# Recognizing a charged surface on NADH-quinone reductase subunit B

A protein surface that mixes acids, bases and hydrophobic side chains poses a problem of placement. A partner must compensate for the water it displaces from each charged group, yet a charge that suits one residue may repel its neighbor. The surface in this case was formed by strands and loops of Na(+)-translocating NADH-quinone reductase subunit B from Vibrionaceae, and the binder was an antibody Fv.

Target sequence, possibly a single domain of the protein: MDLELELIEGGCYLAVEIRGDERRILRSNTDAFIKYQNLSQARAHLAHNNYASITLIEHNTYDEMCGESVNQEVTATRLDWS

Starting Fv: VH: QVQLQESGPGLVKPSETLSLTCTVSGFTIDFYKLHWVRQAPGKGLEWLGVINYEGNTKYNTPFTSRLTISVDTSKNQFSLKLSSVTAADTAVYYCARENDAYFDHWGQGTLVTVSS VL: EIVLTQSPDFQSVTPKEKVTITCRASQSVIRFLHWYQQKPDQSPKLLIKHASELESGIPSRFSGSGSGTDFTLTINSLEAEDAATYYCQQSYNQPYTFGQGTKLEIK

The two are predicted to dock like this:
């Protein structure tokens, strides 16, 4: 089981569990998305699950000048919670 | 290959219970959230509810007193029961799989008519 | 409950033209907005996930944009096979909700 922490608009993190090509966003017992306010909060809640890898995902968007199409970049940073 | 298939009676009398089964194949249901969605003739899509991989359910507010969703992992099936039906419950009923917060696979749908 | 309002409800379009359908959410859904195509007597089919990600196997003439409350589905050269009803759907909050649908017909 791998973990991705995705930084979303508003500065919160979502946690996504990955098994092969299967993905699920972690939710509370009320089925709401769990929104971590920072990486330390995510680590405090998730570190004991012993994920095989932990990756921070950031979606970067920029426009080229003169109204060209929007380009989207995804950056992935490996985290070490050991 | 991922497949979902609805089955059940096409005709249900008013005040009775509508009961449908979704049979799944090509994936194990222990990782996914499984949903029921319906569509009245000529109308839009209406989300009914979900069962998650831990067996917990959530229902759309109008259905909380009448709707039960359950799973049988040994049969790769999940089911819908809607009690006390009226003509307003006539619709095509779809089962769907949620992956990464979107519905990536849908069943073919089954029409259920509520009529005397 | 998050209400999704699509525009237009109906559009008759000429092949090869660009088609734009909008979806407005009553509160922010961030990027958890998805687009489905439904042809008569068929189940919905996923086109666009997470606002702008094209689903595998969907023609590149389809694209999605937006975030927060305002979203757009674009068909950049309409084909006859694109005649269908299109729905936006949000998965940010329970209950999940759909837009009312936009029916496209070919002139």
């Amino acid at each position: 089981m791998d973990l991705e922490l995705e930084l979303i608009e508003g500065g919160c993190y979502l946690a996504v569990e990955i098994r092969g090509d299967e993905r699920r966003i972690l939710r509370s017992n009320t089925d709401a998305f769990i929104k971590y306010q920072n990486l330390s909060q995510a680590r405090a809640h998730l570190a004991h699950n012993n994920y095989a890898s932990i990756t921070l995902i950031e979606h970067n968007t920029y426009d080229e000048m003169c109204g060209e199409s929007v380009n989207q970049e995804v950056t992935a940073t490996r985290l070490d919670w050991s | 290959q991922v497949q979902l298939q609805e089955s059940g009676p096409g005709l249900v009398k008013p005040s009775e219970t509508l009961s449908l089964t979704c049979t799944v194949s090509g994936f194990t249901i222990d990782f996914y959230k499984l949903h029921w969605v319906r569509q009245a003739p000529g109308k839009g899509l209406e989300w009914l509810g979900v069962i998650n991989y831990e067996g917990n359910t959530k229902y759309n507010t109008p259905f909380t007193s009448r709707l039960t969703i359950s799973v049988d992992t040994s049969k790769n099936q999940f089911s819908l029961k809607l009690s006390s039906v009226t003509a307003a419950d006539t619709a095509v009923y779809y089962c769907a799989r949620e992956n990464d917060a979107y519905f990536d696979h849908w069943g073919q749908g089954t029409l259920v008519t509520v009529s005397s | 409950e998050i209400v999704l309002t699509q525009s237009p409800d109906f559009q008759s379009v000429t092949p090869k033209e660009k088609v734009t359908i909008t979806c407005r959410a009553s509160q922010s859904v961030i990027r958890f907005l998805h687009w489905y195509q439904q042809k008569p007597d068929q189940s919905p089919k996923l086109l666009i996930k997470h606002a702008s990600e094209l689903e595998s196997g969907i023609p590149s003439r389809f694209s999605g944009s937006g975030s927060g409350t305002d979203f757009t589905l674009t068909i950049n050269s309409l084909e006859a096979e694109d005649a269908a009803t299109y729905y936006c759907q949000q998965s940010y909050n329970q209950p999940y909700t759909f837009g009312q649908g936009t029916k496209l017909e070919i002139k």

All structures and binding outcomes described here were predicted by computation, and none was measured. Binder residues are marked VH or VL and numbered sequentially along each chain, rather than by an antibody convention.

## 1. VH Asp100Arg

Predicted affinity fell sharply when VH Asp100Arg was made in the starting design. The aspartate, in the third heavy-chain loop, had lain against target Arg23, forming a salt bridge and a backbone-to-backbone hydrogen bond. The variant could not be positioned reliably, so repulsion between the two arginines remained a likely but inferred cause.

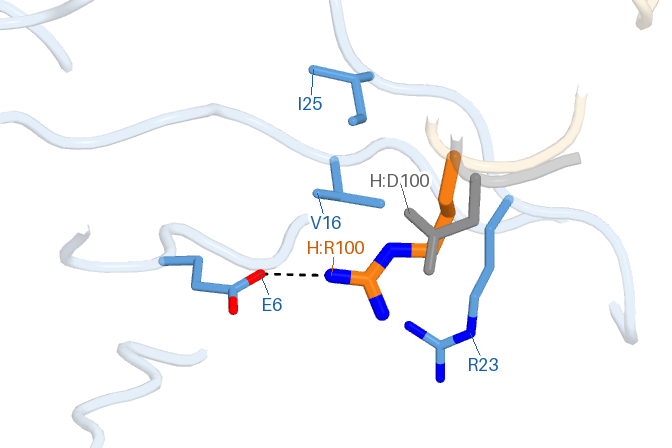
VH Asp100Arg is shown with the old side chain in gray, the new one in orange, and target Glu6, Val16, Arg23 and Ile25 in blue. Each close-up shows one of several predicted models, with close polar atoms joined by dashes; only those that persist from model to model count as bonds in the text.

## 2. VL Tyr92Asp

VL Tyr92Asp came out behind the starting design in the prediction. Tyrosine had rested against target Phe33 and Lys35 and hydrogen-bonded to the lysine. No dependable arrangement emerged for the variant. Aspartate could in principle pair with lysine, but it presumably could not replace the ring's broad packing surface.

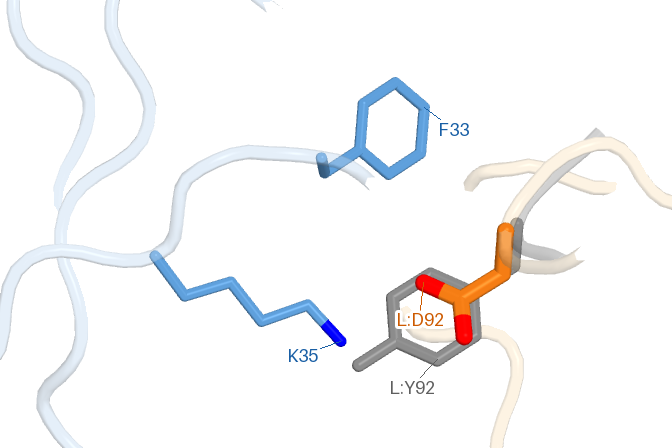
VL Tyr92Asp is shown beside target Phe33 and Lys35.

## 3. VL Phe32Ile

The change VL Phe32Ile was predicted to destabilize the complex. Phenylalanine had covered a hydrophobic patch made of target Leu14, Ile25 and Phe33. The variant's geometry was uncertain, but a shorter, branched side chain, although also nonpolar, may have been unable to span the patch.

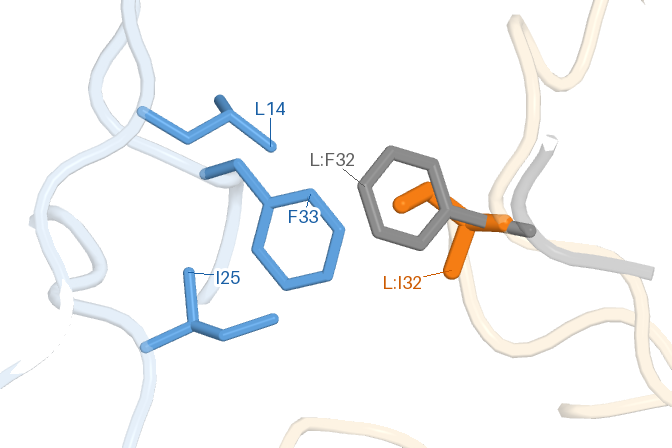
VL Phe32Ile appears with target Leu14, Ile25 and Phe33.

## 4. VL Arg31Asp

With VL Arg31Asp, predicted affinity fell, and the starting design remained the current lead. Arginine had formed a salt bridge to Glu6 on a target strand. The modelling left the new contacts unresolved, but reversing the charge would be expected to remove that attraction and perhaps introduce repulsion.

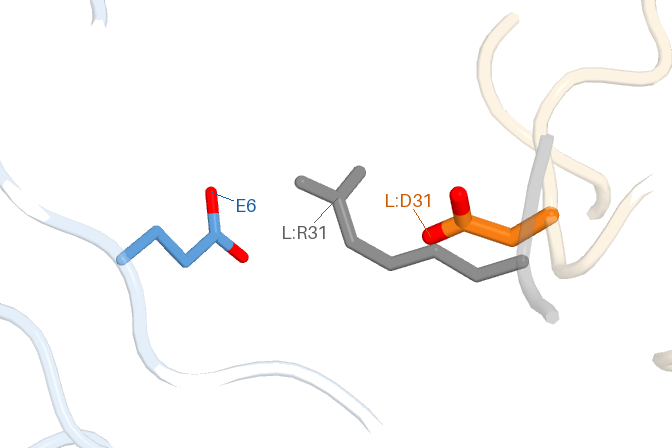
VL Arg31Asp is drawn with target Glu6.

## 5. VL Gln94Pro

VL Gln94Pro came out far ahead in the prediction and became the current lead. Glutamine had hydrogen-bonded to target Asp31, whereas proline fitted against Asp31 and Ala32 of the same target loop. Nearby, VL Tyr96 gained packing against Asp31 and hydrogen bonds to its side chain and backbone, while VH Asn99 lost a hydrogen bond to the backbone of target Arg23. Proline restricts backbone rotation, so it may have held the third light-chain loop in a shape that suited both itself and the tyrosine.

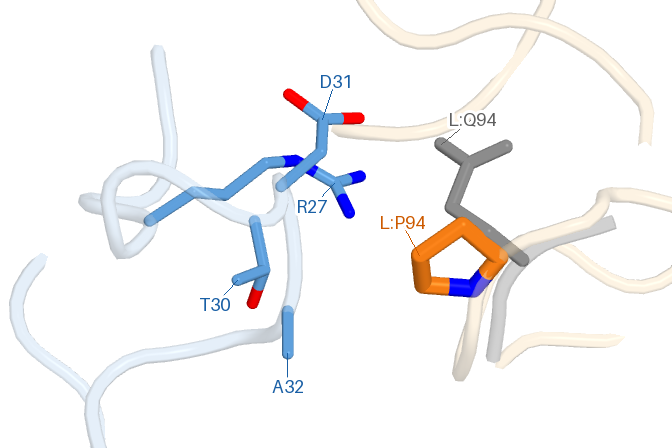
VL Gln94Pro is shown with target Arg27, Thr30, Asp31 and Ala32.

## 6. VL Ile30Val

Predicted affinity was essentially unchanged by VL Ile30Val, which was not kept. Isoleucine touched target Glu9 in the current lead, and valine touched the adjacent Ile8 instead. Either branched hydrophobic side chain seemed adequate here.

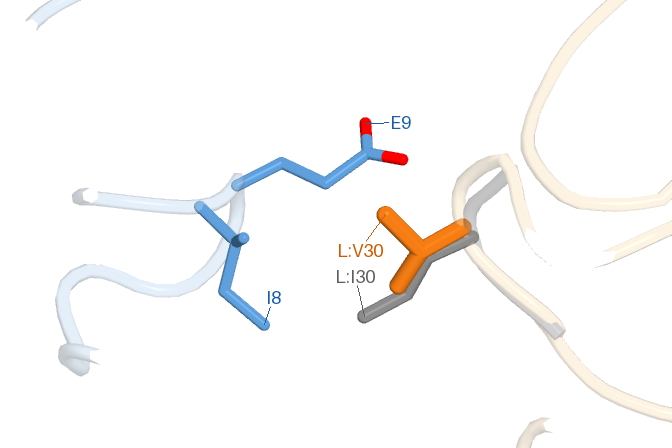
VL Ile30Val appears beside target Ile8 and Glu9.

## 7. VH Glu98Trp

VH Glu98Trp was predicted to destabilize the complex severely. A salt bridge to target Arg27 gave way to packing against the same residue. VH Asp100 gained contact with target Ile25, but VH Tyr53 lost contact with target Arg24. The penalty plausibly reflected the lost charge pairing, the difficulty of accommodating a bulky indole, or both.

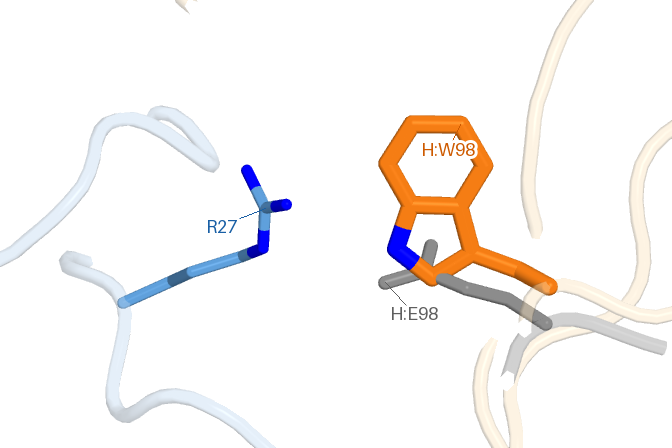
VH Glu98Trp is drawn with target Arg27.

## 8. VL Arg31Ser

The variant VL Arg31Ser came out behind the current lead in the prediction. The salt bridge to target Glu6 disappeared, and serine found no lasting contact of its own. Since a neutral residue and an acid had both cost predicted affinity here, arginine's reach and positive charge appeared useful in themselves.

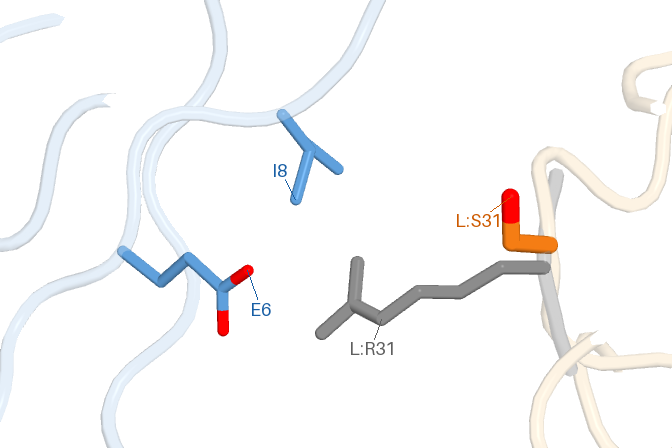
VL Arg31Ser is shown near target Glu6 and Ile8.

## 9. VL Pro94Arg

Predicted affinity fell with VL Pro94Arg. Arginine lay against target Asp31 and formed a salt bridge with it, but also brought positive charge close to target Arg27. Proline's contact with target Ala32 vanished, as did the hydrogen bond from VL Tyr96 to the Asp31 backbone. VH Tyr53 and VH Lys58 also lost their packing against target Arg24 and Asp31, respectively. The new ion pair apparently did not repay the repulsion and poorer fit.

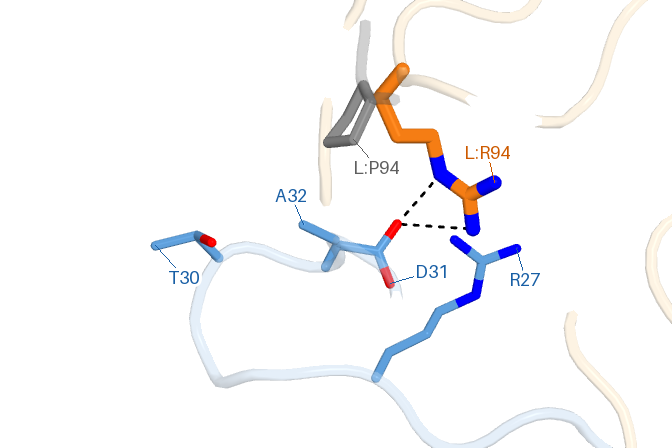
VL Pro94Arg appears with target Arg27, Thr30, Asp31 and Ala32.

## 10. VH Val50Arg

In the prediction, VH Val50Arg came out far behind. Valine had only grazed target Asp31, whereas arginine formed a salt bridge to it, and VH Lys58 ceased to pack there. VH Asn99 regained its hydrogen bond to the target Arg23 backbone, and VL Tyr96 gained packing against target Arg27. These mostly favorable contacts did not explain the result, though burying a large charged group may have been costly.

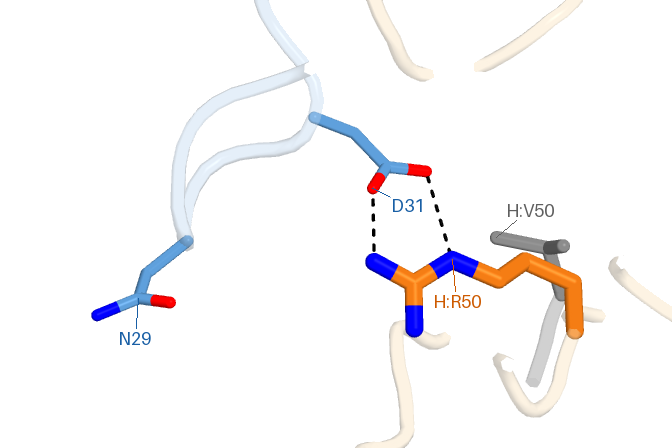
VH Val50Arg is drawn beside target Asn29 and Asp31.

## 11. VH Tyr53Trp

VH Tyr53Trp finished about level in the prediction and was not carried forward. Both aromatic side chains leaned on target Arg24, and the larger ring system found no additional partner.

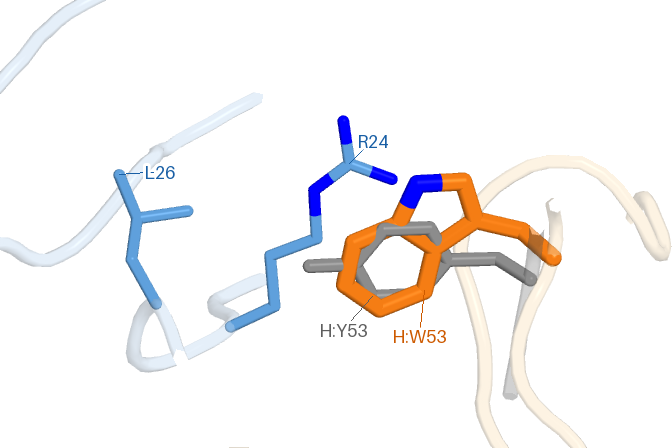
VH Tyr53Trp is shown with target Arg24 and Leu26.

## 12. VL Pro94Asp

A steep fall in predicted affinity followed VL Pro94Asp. Proline's packing was replaced by a carboxylate close to that of target Asp31. VL Tyr96 lost its hydrogen bonds to that residue, and VH Lys58 lost its packing against it. Repulsion probably compounded the loss of loop shape, since glutamine and arginine had also trailed proline without being acidic.

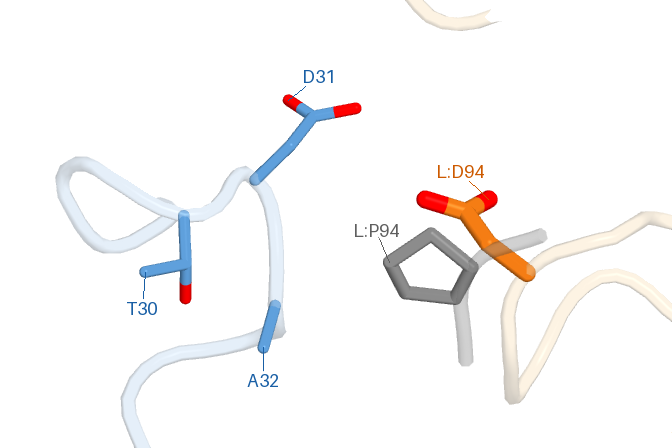
VL Pro94Asp appears beside target Thr30, Asp31 and Ala32.

## 13. VH Lys33Asp

VH Lys33Asp was predicted to stabilize the complex, and it joined VL Gln94Pro in the current lead. Lysine had formed a salt bridge to target Asp31 while pressing against the like-charged target Arg27. Aspartate made no persistent target contact, but VH Val50 and VH Asn52 now packed against target Thr30, and VH Thr57 made a backbone hydrogen bond to it.

Several contacts were given up: VH Lys58 with target Asp31, VL Pro94 with target Ala32, and the salt bridge from VH Glu98 to target Arg27. Relief of repulsion and a closer fit of the second heavy-chain loop may have outweighed them. That the Glu98 bridge could be spared here also suggested that bulk had contributed to the earlier tryptophan penalty.

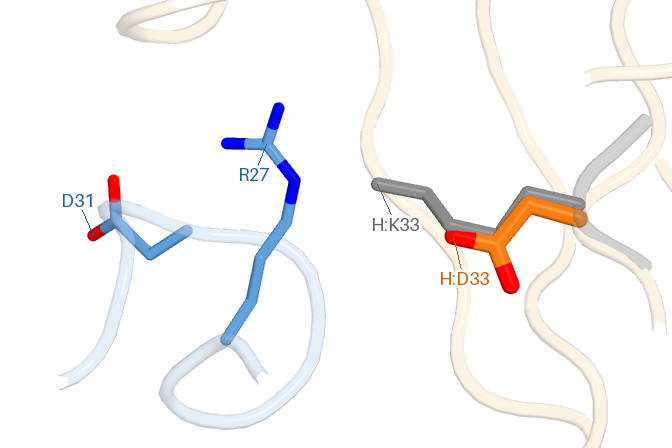
VH Lys33Asp is drawn with target Arg27 and Asp31.

## 14. VH Asp100Ala

With VH Asp100Ala, predicted affinity fell. Alanine preserved the backbone hydrogen bond to target Arg23 but lost the salt bridge and packing, and VL Ile30 lost contact with target Glu9. Together with the larger penalty for arginine at this position, this implied that the acidic side chain itself mattered.

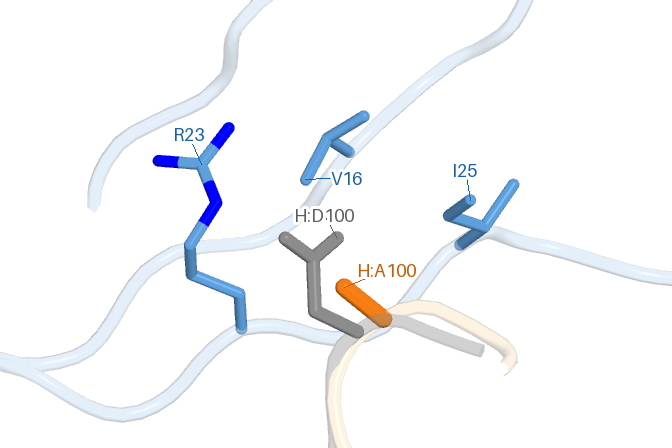
VH Asp100Ala is shown with target Val16, Arg23 and Ile25.

## 15. VL Asn93Arg

VL Asn93Arg left predicted affinity about where it was and was not retained. Asparagine had only brushed target Arg27, Asp31 and Ala32. Arginine added a salt bridge to Asp31, while VH Val50 lost its packing against target Thr30. That loss, or the cost of stripping water from the charges, may have cancelled the gain.

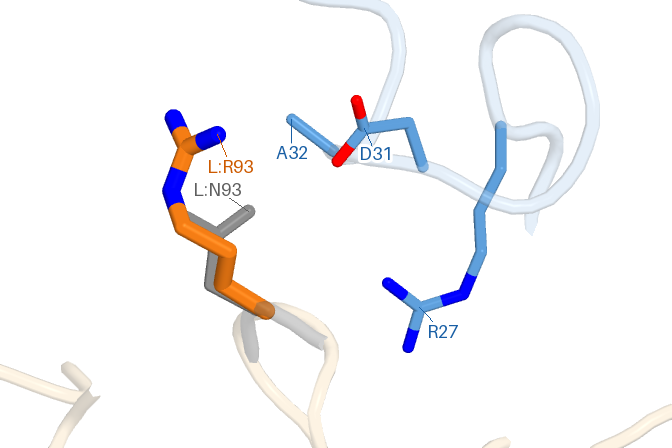
VL Asn93Arg appears near target Arg27, Asp31 and Ala32.

## 16. VH Tyr32Leu

Predicted affinity rose with VH Tyr32Leu, and the change was kept. Tyrosine had both packed against and hydrogen-bonded to target Glu22. Leucine retained only the packing, and VH Arg97 now formed a salt bridge to that glutamate. VH Lys58 also gained a salt bridge to target Asp31 and VH Phe31 reached target Glu17, although VH Tyr53 left target Arg24. The smaller side chain may have freed Glu22 for a charged partner.

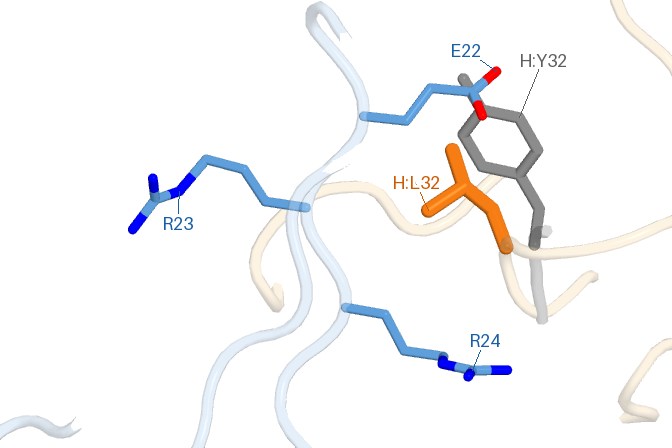
VH Tyr32Leu is drawn with target Glu22, Arg23 and Arg24.

## What the site asked of a binder

The best design was VH Tyr32Leu + VH Lys33Asp + VL Gln94Pro. It came out far ahead of the start in the prediction, with a confidently modelled interface.

Final Fv: VH: QVQLQESGPGLVKPSETLSLTCTVSGFTIDFLDLHWVRQAPGKGLEWLGVINYEGNTKYNTPFTSRLTISVDTSKNQFSLKLSSVTAADTAVYYCARENDAYFDHWGQGTLVTVSS VL: EIVLTQSPDFQSVTPKEKVTITCRASQSVIRFLHWYQQKPDQSPKLLIKHASELESGIPSRFSGSGSGTDFTLTINSLEAEDAATYYCQQSYNPPYTFGQGTKLEIK

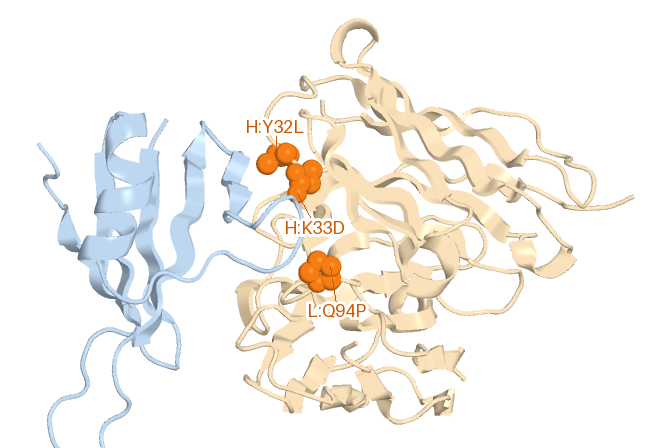
The whole final complex is shown with the target in pale blue, the binder in pale orange and the changed side chains as orange spheres.

The predictions favored an acid at VH 100 for target Arg23 and a long basic side chain at VL 31 for target Glu6. They favored aromatic rings at VL 32, over target Leu14, Ile25 and Phe33, and at VL 92, against target Phe33 and Lys35. VH Asp30 paired with target Arg19 and VH Phe31 packed broadly beside it, but neither was varied.

Near the target loop from Arg27 to Ala32, the preference was for proline at VL 94, aspartate over lysine at VH 33 and compact valine over arginine at VH 50. Beside target Glu22, leucine was favored over tyrosine at VH 32. Conservative changes at VL 30 and VH 53 made little difference.

The predictions argued against tryptophan at VH 98 and against placing like charges near target Arg27 or Asp31. They also gave no reward for arginine at VL 93, VL 94 or VH 50, although each formed a salt bridge to target Asp31. At this loop, fit and the surrounding charges appeared to count for more than an added ion pair.